# Substitutions in a minibinder against a phycobilisome protein

The target is a phycobilisome protein from Pleurocapsales.

Target sequence: MITEIDSLIYQAEAEYLAQKDLGIFKSQILYLSERLKIYEQIRDQETEIFQHVINQIVNNFPDEPESKVKRAVKRWMMILRYCSMAMLANDSQYLEQRILEWLPEQIAAQHMQDLEQNLYGYLYKRLKKSLENEQFSVLQPYLEQSKNVLLNPKAALKPA

Starting binder: MKIDVFDVKDNDEDRDEEAKILVFIIYKIIRFLIKIEKAEFDDKGKNGDEKKDEDAEIIKLAFKIIEKFIEIFPRFIKEIEEEEEREEEERKED

All structures and effects reported here are computed predictions, not measurements.

## The helical face and N-terminal loop

The first variant is Ile29→Phe + Phe73→Ala. Binder Ile29, in helix 1, rests on target Ile29, and the loop residue Phe73 on target Tyr39 and Arg43. The pair appears to impair predicted binding relative to the reference (the best design so far, here the start). No reliable complex emerges, so crowding at one site and lost packing at the other remain conjectures.

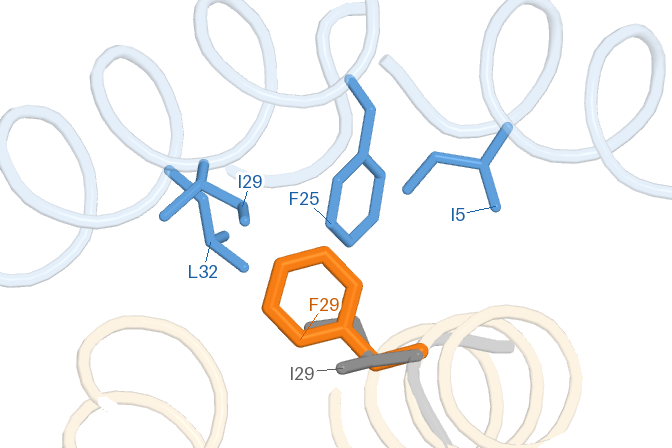
Ile29→Phe, with the old side chain gray, the new one orange, and target Ile5, Phe25, Ile29 and Leu32 blue. The close-ups each come from a single predicted structure, whose polar contacts are dashed; the text follows the consensus of the predictions, so the two can differ.

Asp14→Pro + Ile21→Phe replaces a loop aspartate salt-bridged to target Arg81 and a helix 1 residue touching target Met85 and Tyr94. What it produces is essentially unaltered predicted binding. Pro14 touches only target Met78, while Phe21 reaches target Ile2, Met85, Leu88 and Ala89. Broader packing may offset the lost bridge.

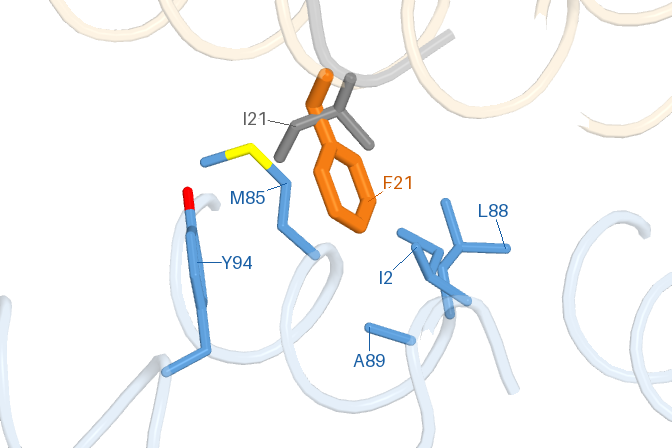
Ile21→Phe beside target Ile2, Met85, Leu88, Ala89 and Tyr94.

Ile3→Tyr + Lys9→Asp alters the binder's N-terminal loop, where Ile3 sits among target Ile54, Glu66, Val69 and Lys70, and Lys9 hydrogen-bonds to target Thr47. Against the reference, the prediction is worse. The binder's placement is uncertain, and either the bulky ring or the reversed charge could be responsible.

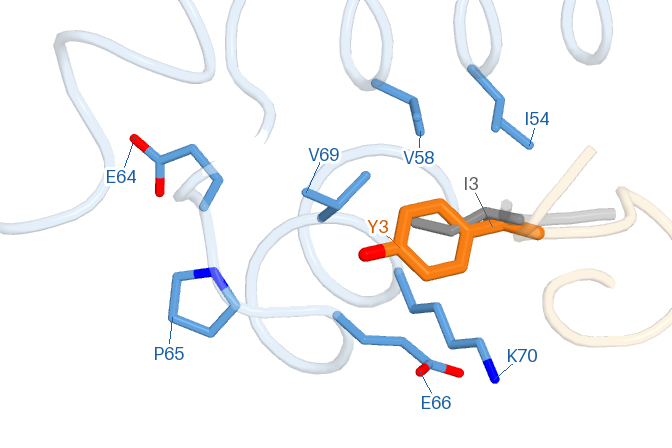
Ile3→Tyr near target Ile54, Val58, Glu66, Val69 and Lys70.

Asp14→Val + Ile72→Val changes the aspartate lying against target Met78 and Arg81, and a helix 2 residue touching target Leu36 and Glu40. In the calculations it appears to boost binding greatly, and it becomes the reference. Val14 contacts target Met78, Arg81 and Tyr82, while Val72 keeps the same partners. Binder Glu18 now forms a salt bridge with target Arg81, and binder Arg75 with target Glu40. The gain may come from adding nonpolar contact while keeping the target arginine paired, though neither substitution is tested alone.

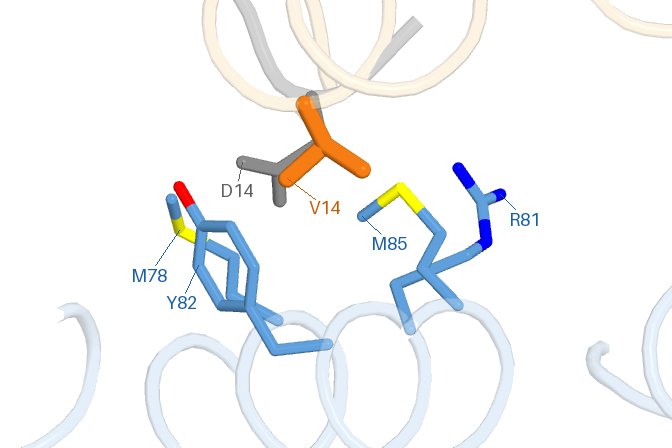
Asp14→Val beside target Met78, Arg81, Tyr82 and Met85.

## The ends and middle of the helical face

In Ala39→Gln + Phe76→Glu, the helix 1 alanine touches target Leu17, and the helix 3 phenylalanine covers target Tyr39, Glu40, Arg43 and Asp44. The result is weaker predicted binding. Gln39 only grazes target Tyr16 and Leu17, Glu76 finds no lasting partner, and binder Glu18 loses its salt bridges. Trading a ring for a carboxylate near acidic target residues is a plausible cost.

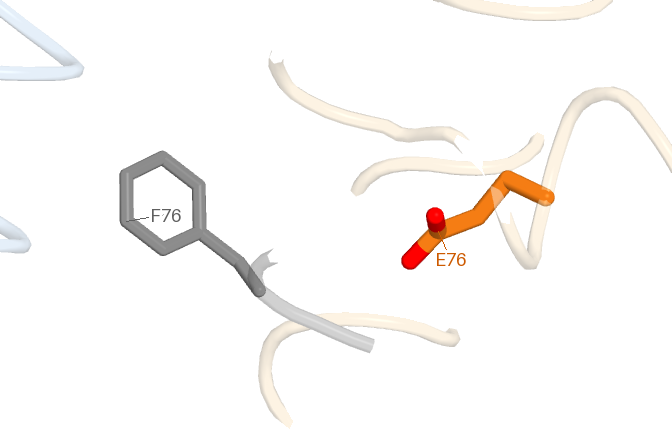
Phe76→Glu, with the old binder laid onto the new pose and no target residue near enough to draw.

Ile21→Leu + Ala39→Gln combines the same change beside target Leu17 with one at the contact with target Met85 and Tyr94. This variant is computed to be better than the reference and replaces it. Leu21 retains target Met85. Gln39 lies against target Tyr16 and hydrogen-bonds to the backbone of target Leu17, while binder Asp43 and Asn47 gain hydrogen bonds to that tyrosine. This polar network may explain the gain, and it makes Glu76 the likelier liability in the previous variant.

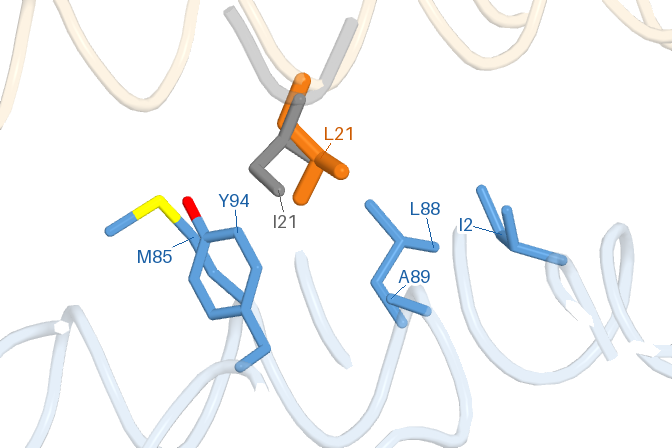
Ile21→Leu among target Ile2, Met85, Leu88, Ala89 and Tyr94.

Leu21→Ile + Leu33→Arg restores isoleucine against target Met85 and replaces a helix 1 leucine that brushes target Phe25. As modelled, it appears to compromise binding severely. No dependable pose is found. Because earlier references accommodate Ile21, suspicion falls on Arg33, which would bring a charge to a nonpolar surface.

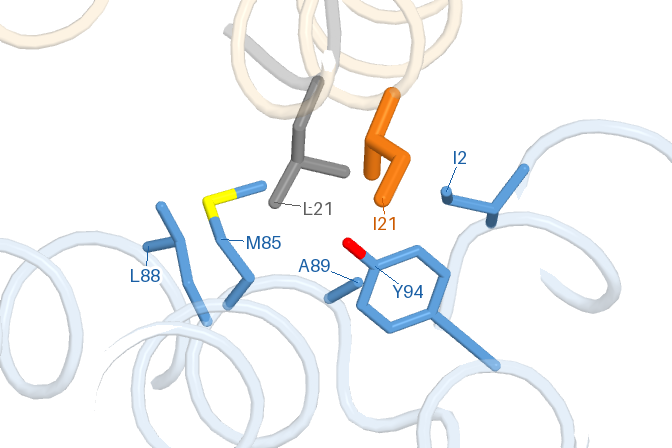
Leu21→Ile near target Ile2, Met85, Leu88, Ala89 and Tyr94.

## The flanks of the interface

Ile3→Phe + Leu61→Tyr enlarges the loop residue nestled against target Ile54 and Val69, and a helix 2 residue on target Lys26, Ile29 and Leu30. The pair appears to impair predicted binding. Phe3 keeps the packing partners but loses a backbone hydrogen bond to target Gln51, binder Val5 loses packing nearby, and Tyr61 leaves target Lys26. Together with the Tyr3 variant, this suggests that a ring at position 3 unsettles the loop, although neither case isolates it.

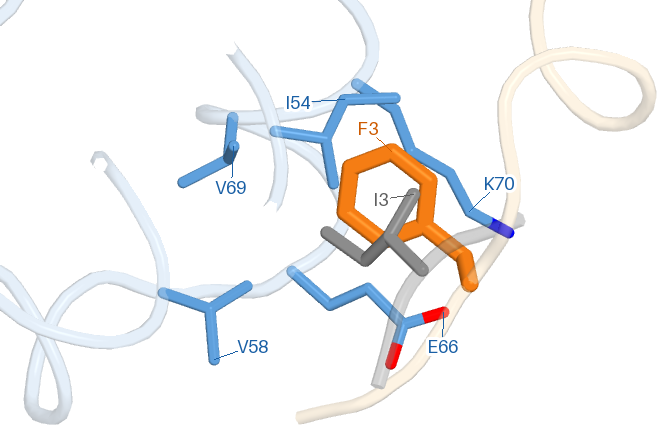
Ile3→Phe among target Ile54, Val58, Glu66, Val69 and Lys70.

Lys28→Met + Phe69→Leu replaces a helix 1 lysine salt-bridged to target Asp6 and a helix 2 ring touching target Leu32, Leu36 and Leu88. What follows is much the same predicted binding. Met28 spreads over target Ile2, Ile5, Asp6 and Ile9, whereas Leu69 keeps only target Leu36, so gains and losses may cancel.

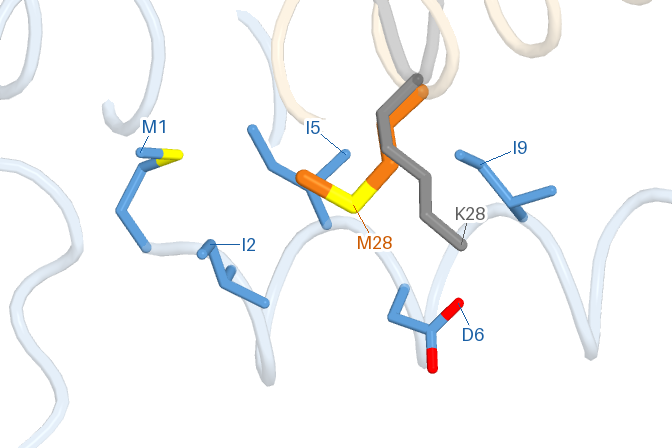
Lys28→Met beside target Met1, Ile2, Ile5, Asp6 and Ile9.

Arg31→Lys alters a helix 1 residue that touches target Ile9 and pairs with target Glu13. Variant and reference are about equivalent in the prediction. Lysine preserves both interactions, suggesting that either positive side chain serves here.

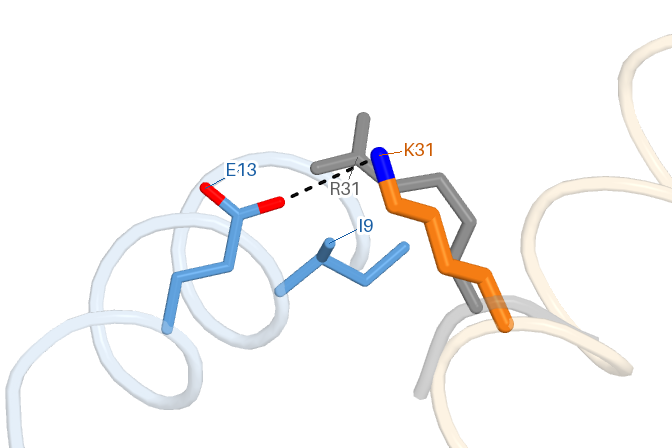
Arg31→Lys with target Ile9 and Glu13.

## In and around the hydrophobic core

Leu22→Val shortens a helix 1 side chain in marginal contact with target Leu88. In the calculations it appears to boost binding, and it is carried forward. Val22 has no persistent target contact, but binder Asp10 gains a backbone hydrogen bond to target Arg81, and binder Val14 meets target Met85. Other contacts disappear. The helix may settle differently, but the contacts offer no direct explanation.

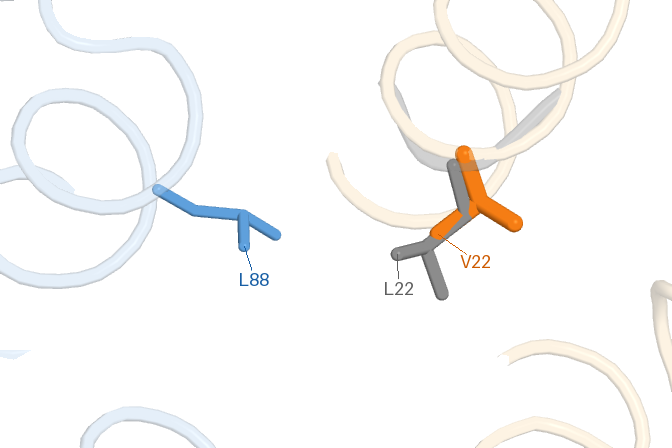
Leu22→Val near target Leu88.

Phe32→Gly + Gly48→Thr removes a helix 1 ring seated among target Leu8, Ile9, Leu17, Leu22 and Phe25, and changes a loop glycine with no stable target partner. This yields weaker predicted binding. Gly32 scarcely reaches target Leu22 and Phe25, and Thr48 stays unengaged. The vacated hydrophobic patch is the likely cause, and glycine may also loosen the helix.

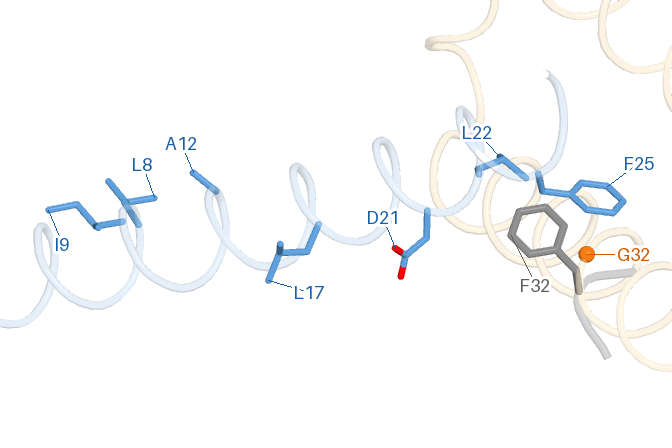
Phe32→Gly among target Leu8, Ile9, Ala12, Leu17, Leu22 and Phe25.

Phe73→Asp replaces the loop ring resting on target Leu36 and Tyr39. Compared with the reference, the computed outcome is worse. Asp73 holds no steady contact, and binder Lys68 loses its bridge to target Glu40. As the Ala73 variant also hints, this site seems to need a large nonpolar side chain.

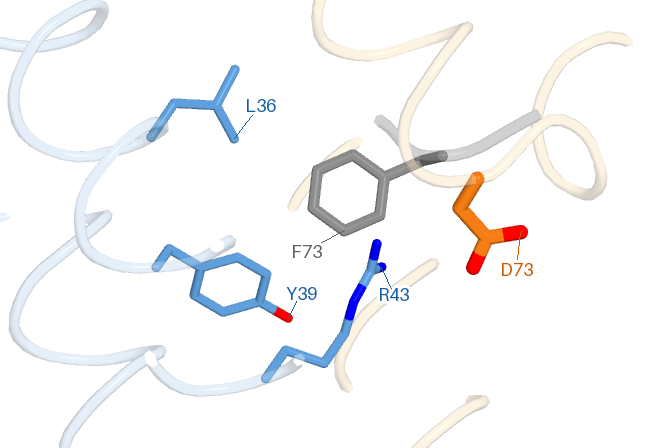
Phe73→Asp beside target Leu36, Tyr39 and Arg43.

## The rim and outer surface

In helix 1, Glu17→Asp + Phe24→Glu shortens the salt-bridge partner of target Arg98 and replaces a ring lacking regular target contact. It appears to have little effect on predicted binding. Asp17 keeps the bridge and hydrogen-bonds to target Tyr82, and Glu24 touches target Met1. Lost bridges to target Lys26 and Glu40 may balance these additions.

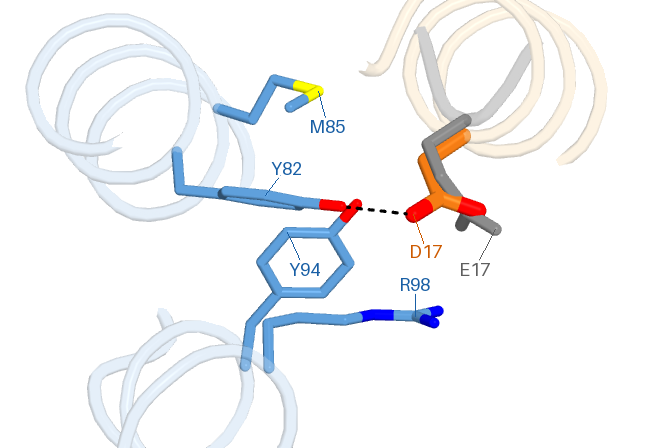
Glu17→Asp near target Tyr82, Met85, Tyr94 and Arg98.

Asp42→Glu + Glu88→Lys changes residues in helices 1 and 3 that do not steadily engage the target. As modelled, the pair appears neutral and the reference stands. Neither new side chain engages the target either, which probably explains why even a charge reversal is tolerated.

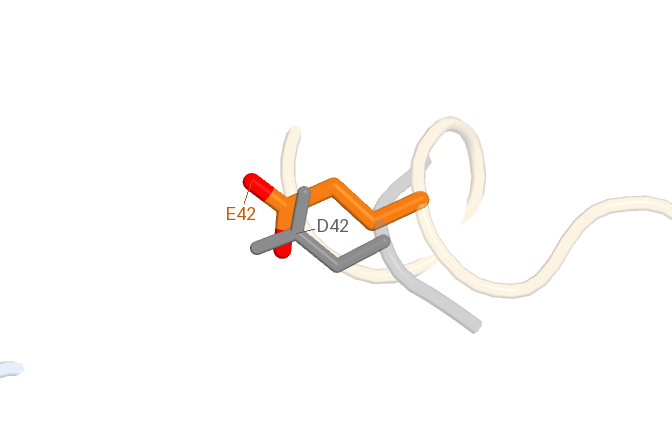
Asp42→Glu, with no target residue close enough to draw.

## The interface as a whole

The best design carries Asp14→Val + Ile21→Leu + Leu22→Val + Ala39→Gln + Ile72→Val. Its interface is confidently modelled, and it is predicted to bind far better than the start.

Final binder: MKIDVFDVKDNDEVRDEEAKLVVFIIYKIIRFLIKIEKQEFDDKGKNGDEKKDEDAEIIKLAFKIIEKFIEVFPRFIKEIEEEEEREEEERKED

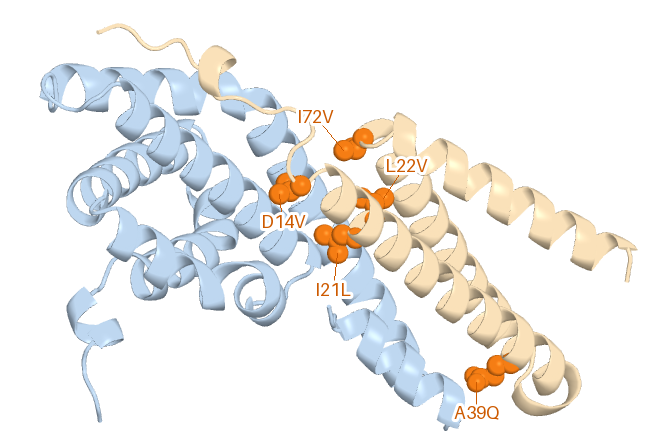
The final complex, with the target pale blue, the binder pale orange and side chains that differ from the start as orange spheres.

The predictions favor a hydrophobic helical face with large side chains at binder positions 32 and 73: Phe32 in the patch around target Leu8, Leu22 and Phe25, and Phe73 on target Leu36 and Tyr39. Paired substitutions also support Phe76 and aliphatic residues at binder positions 3, 14, 21 and 72, while valine outperforms leucine at position 22 on its own.

Around this face, the favored design places Gln39 and Asp43 where they can hydrogen-bond to the target's Tyr16–Leu17 loop. It also sets a positive residue at position 31 against target Glu13 and an acidic one at position 17 against target Arg98, with side-chain length apparently secondary. The predictions disfavor small or acidic replacements for the contacting rings at binder positions 32, 73 and 76. Less certainly, they argue against aromatics at positions 3, 29 and 61, aspartate at 9 and arginine at 33.